A helical protein surface that mixes exposed nonpolar side chains with acidic and basic ones poses a double problem: a binder has to cover the hydrocarbon while leaving each nearby charge either a partner or access to water. Here that surface belongs to the nucleoid-associated protein HLA92_01315 from Mycoplasmatota, and the binder is a 63-residue minibinder with two helices. All structures and all judgments about binding come from computation, not experiment.

Target sequence, possibly one domain of the protein: MNIQEMLKQAKKMQNEMEIKEKEIAKKEFVVEKMGITLTVLGSRKLKSIKINNALIDPDDPETLEDLIIVAFNDAMETIDNAYDEITKSLPQGNLPF

Starting binder sequence: SAPRQVLELLRQSREIFREDGEESEAAAELMAVLDNIDSRVRVRIARKEAARAARRESGEGSQ

Computed backbone of the complex, before any changes:
Amino acid sequence: MNIQEMLKQAKKMQNEMEIKEKEIAKKEFVVEKMGITLTVLGSRKLKSIKINNALIDPDDPETLEDLIIVAFNDAMETIDNAYDEITKSLPQGNLPF
Amino acid sequence: SAPRQVLELLRQSREIFREDGEESEAAAELMAVLDNIDSRVRVRIARKEAARAARRESGEGSQ
């Protein structure tokens, strides 16, 4: 493969990654767990949180706090997996070497 | 894993290219493109490793 062909394949890979990354960053990821609904953007900004009133208990704030933490970490993992699929989908047989 | 494999292949491509010497403009552009791809993959690997470390820390209930 000559240098011009290597450059073409590298640019194609770069462009495909860029497009997919931008699509994921704008995407809304909704996670629902035990009465909590988080909407998080692929850029990892929390857009909204909805809490079922049954979880609002002044005598037990720790249950709500724990559920929010679990839901947020779950959302982060879901987003991580979406970005990871970009790398798995790269054309490994067409790498420029 | 696939992300690390891609990163290693990109590193190998850059090394082979630098050793062979090439037309200055195309060579510089290829290296810039490969560096950009490498950076994007490294960010994702680092993020996944941080998330795994955070889960291990919160999941360690035996102590």

Each step mutates the reference, meaning the best binder so far, and is compared with it.

Step 1, p.Arg40Tyr/p.Arg47Glu, leaves predicted affinity about the same. On the second helix, Tyr40 gives up a salt bridge to target Glu21 but still lies against target Met17 and Glu21, and adds Ile86. Glu47 turns a like-charge encounter with target Arg44 into a salt bridge, yet sits near the target's acidic Asp80. Each position seems to trade an advantage for a cost, and the starting design remains the reference.

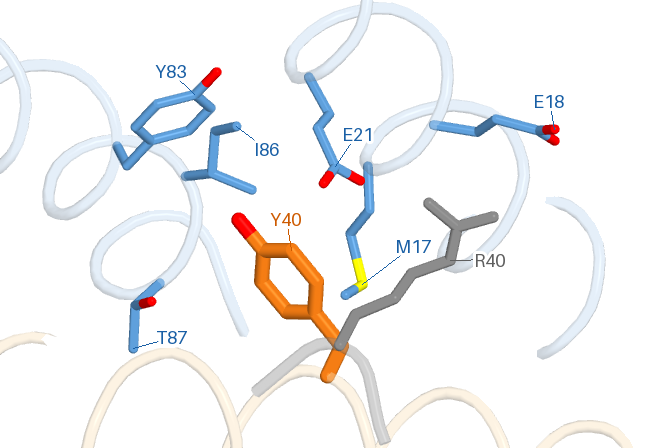
The p.Arg40Tyr site near target Met17, Glu21 and Ile86, with the old side chain gray, the new one orange and target residues blue. Each close-up shows one of several predicted models, with close polar atoms joined by dashes; the text goes by what most predictions agree on, which may be fewer bonds.

Step 2, p.Val41Ala, is predicted to weaken binding. Val41, on the second helix, only grazes target Met17, yet the alanine variant cannot be placed reliably on the target. So slight a contact does not explain the loss. Valine stays.

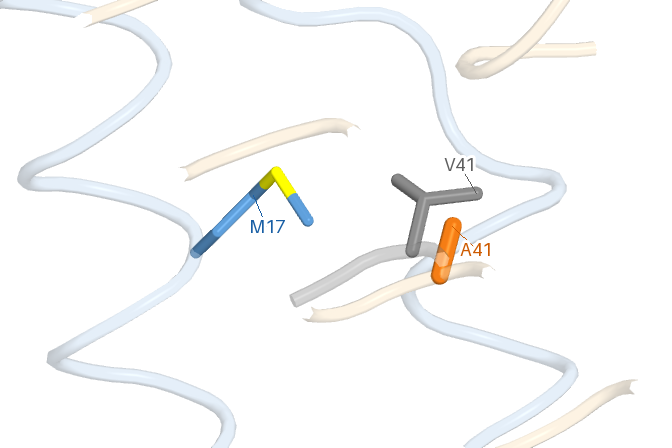
The p.Val41Ala site beside target Met17.

In step 3, p.Ala2Lys/p.Ser13Leu scores level with the reference and is set aside. On the first helix, Ala2 skims target Lys88 and Gln92, whereas Lys2 rests against Gln92. Leu13 meets target Phe97 as serine does, so the larger side chain finds no new partner.

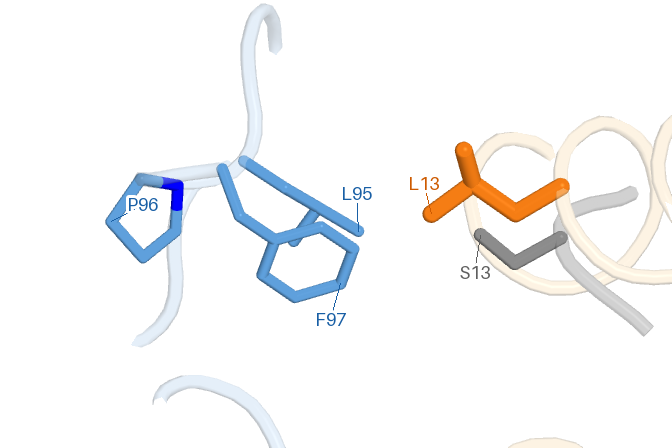
The p.Ser13Leu site with target Leu95, Pro96 and Phe97.

Step 4, p.Val33Tyr/p.Arg40Glu, brings a predicted loss, and the variant has no dependable bound model. In the reference, Val33 sits among target Ala10, Lys11 and Gln14, while Arg40 pairs with target Glu21. A tyrosine ring may crowd the first site and a glutamate may be repelled at the second, but the effects cannot be separated. Neither mutation is kept.

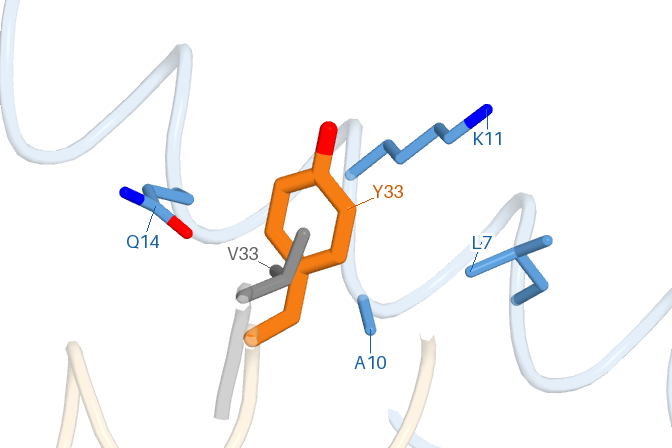
The p.Val33Tyr site among target Leu7, Ala10, Lys11 and Gln14.

With p.Ser13Ala/p.Arg47Tyr in step 5, predicted affinity hardly moves. Ala13 still touches target Phe97, suggesting that the serine hydroxyl is dispensable. Tyr47 lies against target Arg44 without the opposing positive charge, but loses contact with target Asp80. The reference stands.

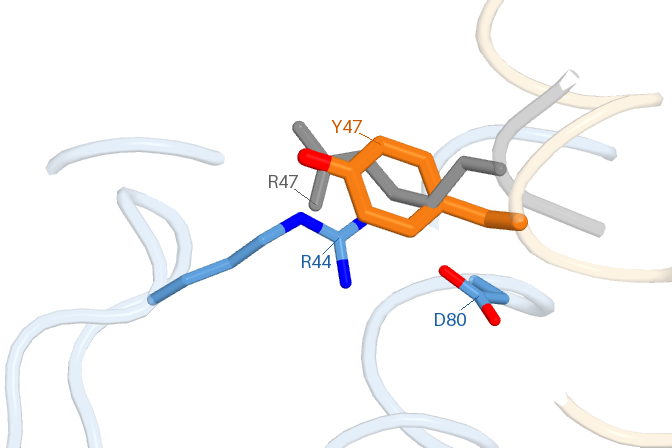
The p.Arg47Tyr site with target Arg44 and Asp80.

Step 6, p.Leu34Ala/p.Ile37Val, is inferior by the score and is dropped. Both mutations shorten side chains on the second helix, where Leu34 brushes target Ala10 and Ile37 covers target Met13, Gln14 and Met17. The variant's placement is too uncertain for its contacts to be read. Lost nonpolar bulk is a plausible cause, though neither position can be singled out.

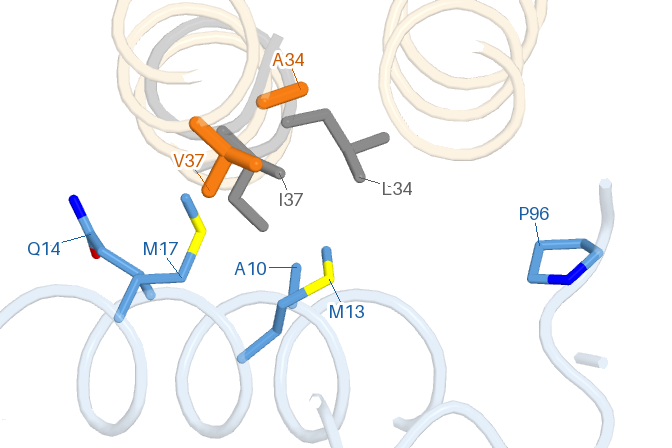
The p.Leu34Ala/p.Ile37Val sites with target Ala10, Met13, Gln14 and Met17.

Step 7, p.Ala2Gln/p.Leu9Ile, makes no clear difference to the score. Gln2 settles against target Lys88, while Ile9 keeps target Leu95 but loses the contact that leucine has with target Phe97. These shifts may cancel, or each may matter little. Neither is carried forward.

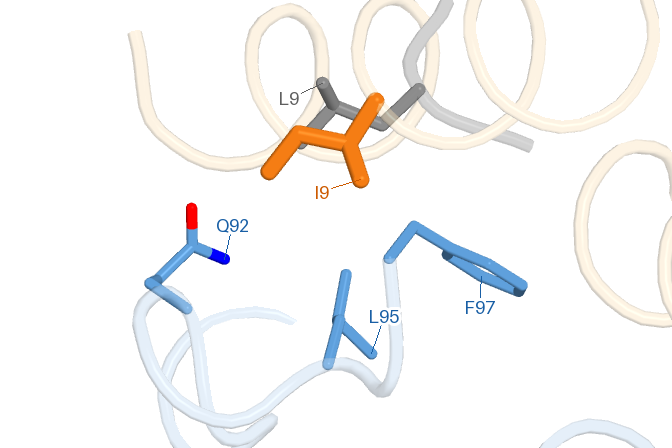
The p.Leu9Ile site near target Gln92, Leu95 and Phe97.

Step 8, p.Arg44Ile, gives a large predicted gain. The binder's Arg44, on the second helix, forms a salt bridge with target Glu21, hydrogen-bonds to Thr87 and leans on Tyr83. Isoleucine surrenders both polar links and sits against target Tyr83 and Asp84. The first helix also engages further, with Ala2, Gln5 and Leu9 reaching target Thr87, Gln92 and Pro91 respectively, although binder Ile37 leaves target Met17.

A compact hydrocarbon probably suits the aromatic Tyr83 better than a flexible, charged side chain that is costly to take out of water. A salt bridge in a model is thus no guarantee that a residue is the best fit. This variant becomes the reference.

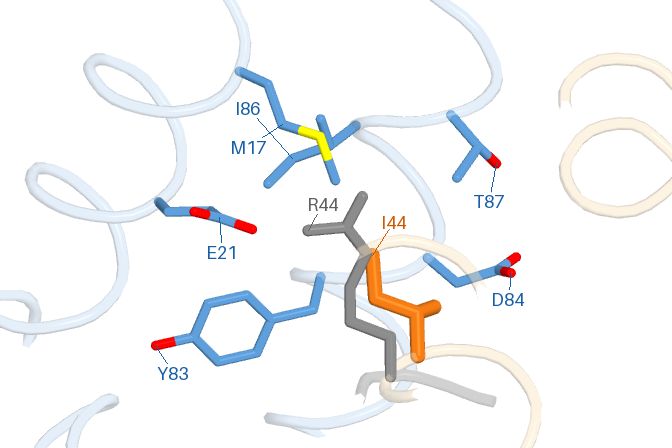
The p.Arg44Ile site with target Glu21, Tyr83, Asp84 and Thr87.

In step 9, p.Arg47Tyr alone leaves predicted affinity essentially unchanged. Tyrosine keeps the contact with target Arg44 and removes the pairing of like charges. That repulsion appears to cost little, perhaps because water screens it, and binder Arg47 stays.

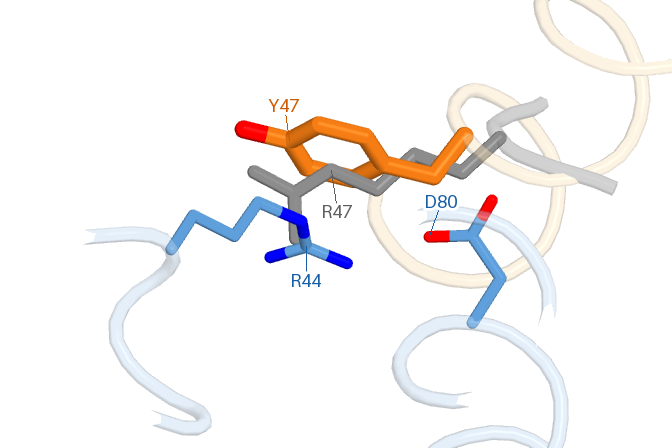
The p.Arg47Tyr site beside target Arg44 and Asp80.

Predicted affinity is higher in step 10, with p.Asp20Ser/p.Ala51Thr. Position 20, on the first helix, has no stable target contact with either residue. On the second helix, Ala51 scarcely reaches target Asp80, whereas Thr51 hydrogen-bonds to it and fits against target Met76 and Glu77. Binder Lys48 gains contact with target Asp80, and binder Arg55 with target Asn73 and Asp74, while binder Gln5 lets go of target Gln92.

Threonine offers both a hydroxyl and a methyl group to this mixed patch, which makes it the likelier contributor, though removing the charge at position 20 could also matter. Both mutations enter the reference.

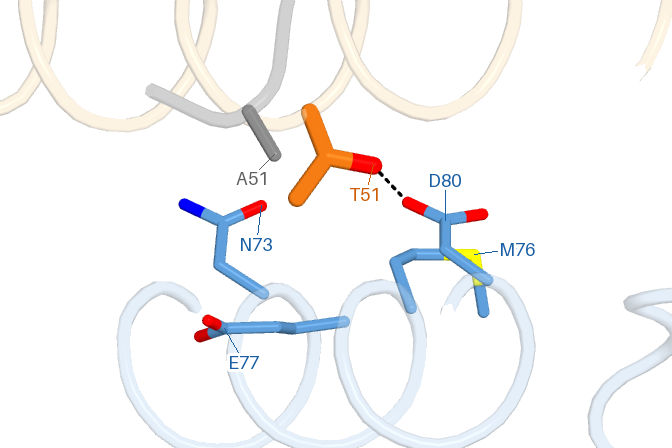
The p.Ala51Thr site with target Asn73, Met76, Glu77 and Asp80.

Step 11, p.Pro3Asn/p.Phe17Val, is predicted to strengthen binding. Near the start of the first helix, Pro3 simply rests on target Asp84 and Thr87, while Asn3 hydrogen-bonds to both. Farther along, Val17 retains phenylalanine's contact with target Ile3. Binder Ile16, Leu30 and Arg40 gain packing against target Met6, Ile3 and Glu21 respectively, as binder Val6, Arg40 and Ile44 lose it with target Leu90, Met17 and Asp84.

The new hydrogen bonds may be responsible, or the smaller residue at 17 may let its neighbors settle closer. The two are carried forward together.

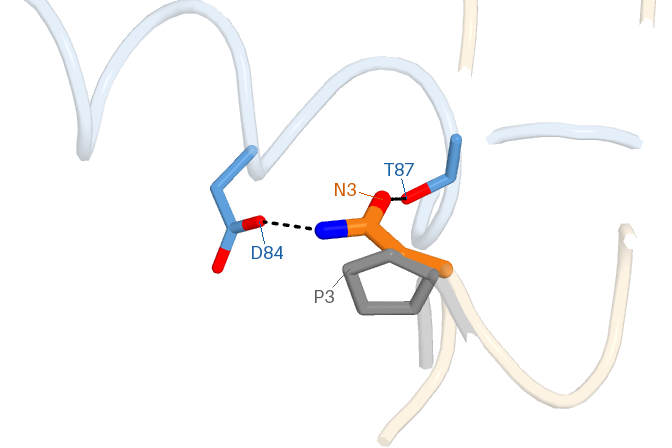
The p.Pro3Asn site with target Asp84 and Thr87.

For step 12, p.Asn3Leu/p.Leu30Ile, predicted affinity is lower. Leu3 touches target Thr87, but its side chain cannot replace asparagine's hydrogen bonds. Ile30 keeps the same target partners, Ile3, Met6 and Leu7. Binder Ala2 and Ile16 lose their contacts, while Val6, Ala26 and Ala27 gain some. The missing hydrogen bonds are the most visible explanation, although altered branching at position 30 may contribute. The reference is retained.

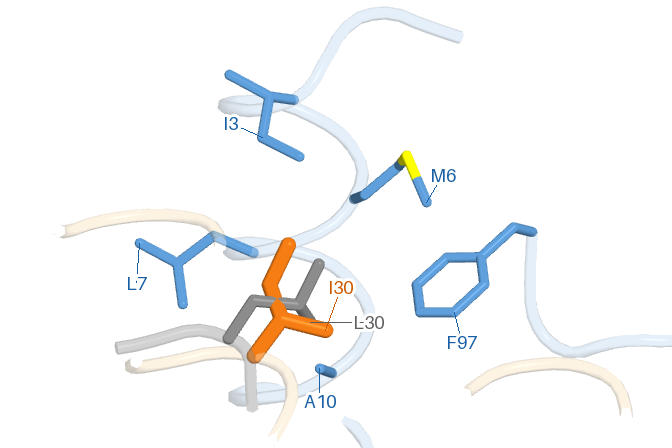
The p.Leu30Ile site among target Ile3, Met6, Leu7, Ala10 and Phe97.

Step 13, p.Leu9Met/p.Glu60Met, is neutral by the score and is not adopted. Met9 takes over leucine's contact with target Leu95. In the binder's tail, Glu60 touches target Val70 and hydrogen-bonds to Asn73, but lies near the negative Asp74; Met60 has no lasting partner. Favorable and unfavorable interactions may be disappearing together.

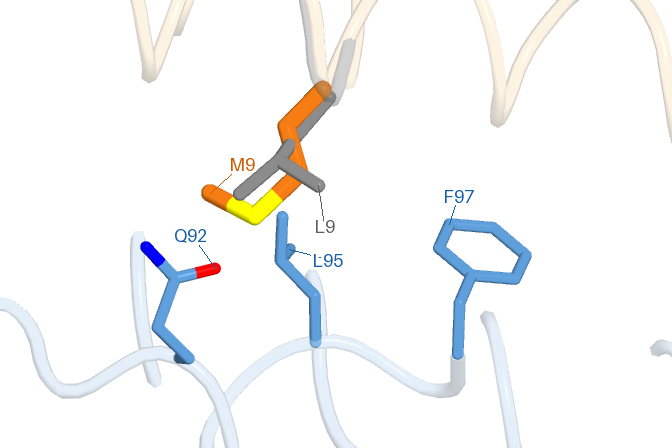
The p.Leu9Met site near target Gln92, Leu95 and Phe97.

Step 14, p.Gln12Asp/p.Thr51Tyr, yields a predicted loss. Neither residue at position 12 engages the target consistently. Tyr51 keeps target Glu77 and hydrogen-bonds to the backbone of target Asn73, but abandons Met76 and Asp80, and binder Arg55 loses its own bond to that backbone. Packing also shifts at binder positions 2, 40 and 44. The ring may carry its hydroxyl too far to serve Asp80, though an effect of the new charge at 12 cannot be excluded. Both mutations are dropped.

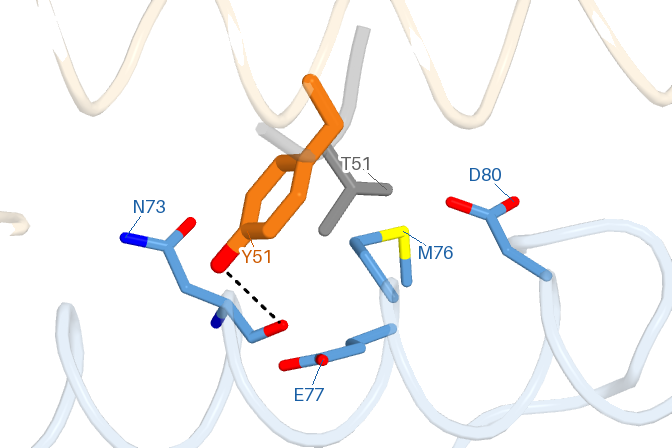
The p.Thr51Tyr site with target Asn73, Met76, Glu77 and Asp80.

In step 15, p.Glu29Met roughly ties the reference. Early in the second helix, methionine stays against target Leu7 but forfeits the salt bridge to target Lys11. Far away, binder Arg55 loses some contact with target Asn73 and Glu77. The bridge looks replaceable, but with no predicted gain Glu29 remains.

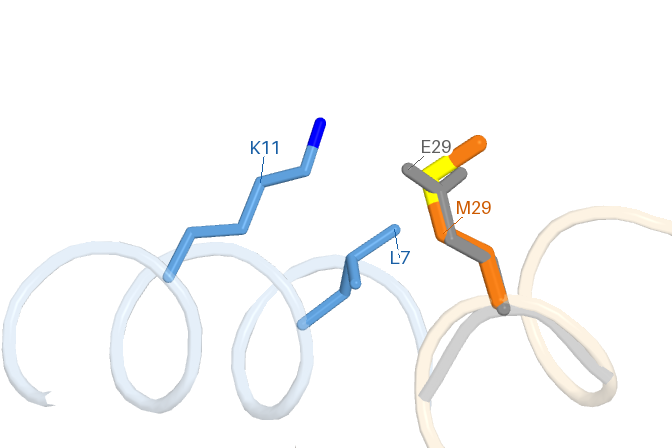
The p.Glu29Met site beside target Leu7 and Lys11.

Step 16, p.Val33Thr/p.Arg40Phe, has little effect on predicted binding. Threonine, close to valine in shape, holds the same place among target Ala10, Lys11 and Gln14. Phe40 exchanges the salt bridge for packing across target Met17, Glu21 and Ile86, much as tyrosine does in step 1. Binder Ile37 regains target Met17, and binder Asn36 loses its hydrogen bond to target Gln14. Nonpolar contact seems to compensate for the polar losses, and the reference holds.

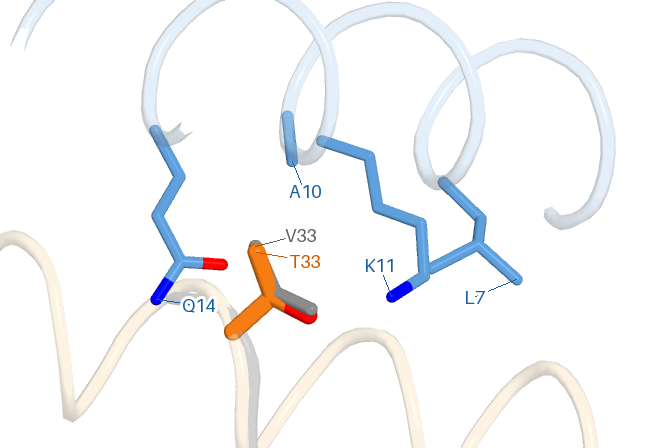
The p.Val33Thr site among target Leu7, Ala10, Lys11 and Gln14.

Step 17, p.Ala2Pro, brings neither a predicted gain nor a loss. Both residues touch target Thr87 and Lys88. Proline is generally tolerated at the very start of a helix, which may explain the indifference. Alanine is kept.

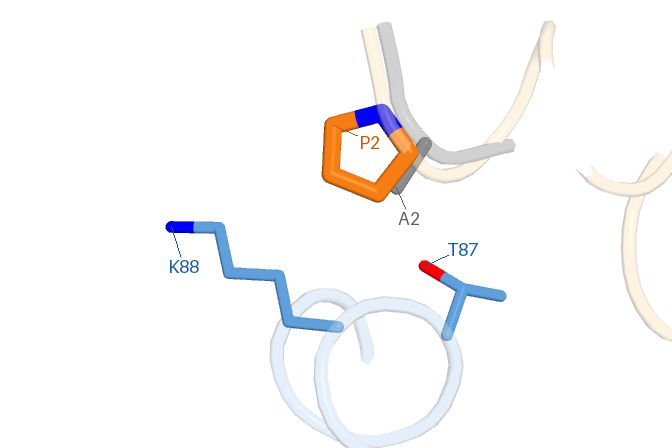
The p.Ala2Pro site with target Thr87 and Lys88.

After p.Gln12Tyr/p.Leu30Phe in step 18, the score is much the same. Tyr12 finds no regular partner. Phe30 preserves the contacts with target Ile3, Met6 and Leu7 and extends to Ala10 and Phe97. Binder Leu10 reaches target Leu95, and binder Val17 and Ser20 reach target Met1, but binder Ala2 and Ile16 part from target Thr87 and Met6. The ring appears to fit without net benefit, so the reference is unchanged.

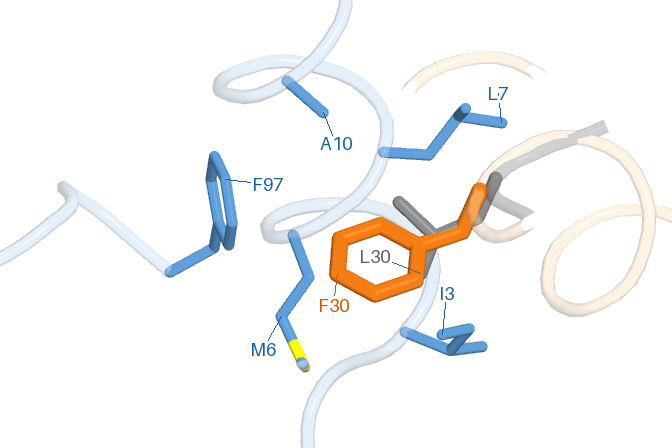
The p.Leu30Phe site among target Ile3, Met6, Leu7, Ala10 and Phe97.

Step 19, p.Glu60Arg, leaves predicted affinity about where it is. A positive charge could in principle pair with target Asp74, but Arg60 makes no persistent contact and gives up target Val70 and Asn73. Elsewhere, binder Arg40 regains target Met17 and binder Arg55 loses packing with target Glu77. Together with step 13, this suggests that position 60 contributes little. Glu60 stays.

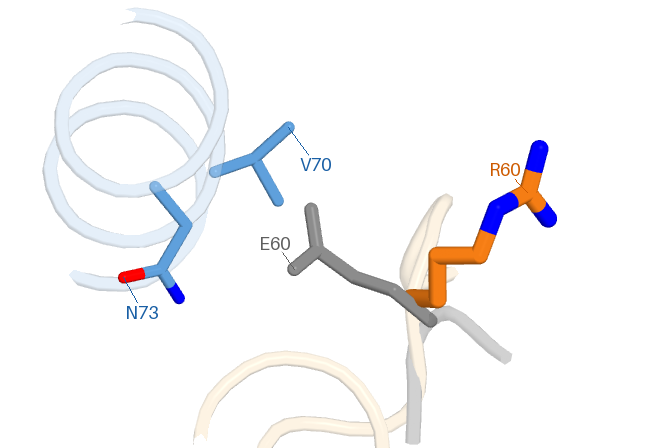
The p.Glu60Arg site near target Val70 and Asn73.

The best design overall is the reference set in step 11, carrying p.Pro3Asn/p.Phe17Val/p.Asp20Ser/p.Arg44Ile/p.Ala51Thr. It is far superior to the start by the score, and its interface is modelled with confidence.

Final binder sequence: SANRQVLELLRQSREIVRESGEESEAAAELMAVLDNIDSRVRVIIARKEATRAARRESGEGSQ

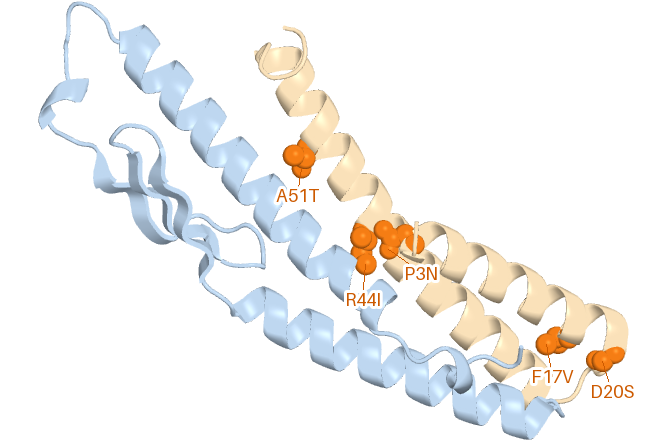
The whole final complex, with the target pale blue, the binder pale orange and side chains that differ from the start as orange spheres.

The predictions favor a binder whose second helix lays nonpolar side chains along the target, supported by short hydrogen-bonding residues at the acidic patches. The clearest preference is isoleucine over arginine at binder position 44, against target Tyr83. Thr51 facing target Asp80 and Asn3 facing target Asp84 and Thr87 are also favored, although their evidence comes from paired mutations, and they arrive with Ser20 and Val17. Along the target's first helix, the models support a large hydrophobe at binder position 30, a small branched residue at 33, and keeping Leu34, Ile37 and Val41.

Binder positions 2, 9, 13, 29, 47 and 60 tolerate the replacements tried, and position 40 accepts arginine or an aromatic ring. Relieving like-charge contacts at 47 or 60 earns no predicted gain. The predictions argue against alanine at 41 and, with the caution due to paired changes, against trimming 34 and 37 together, combining tyrosine at 33 with glutamate at 40, or replacing the short polar residues at 3 and 51 with leucine and tyrosine respectively.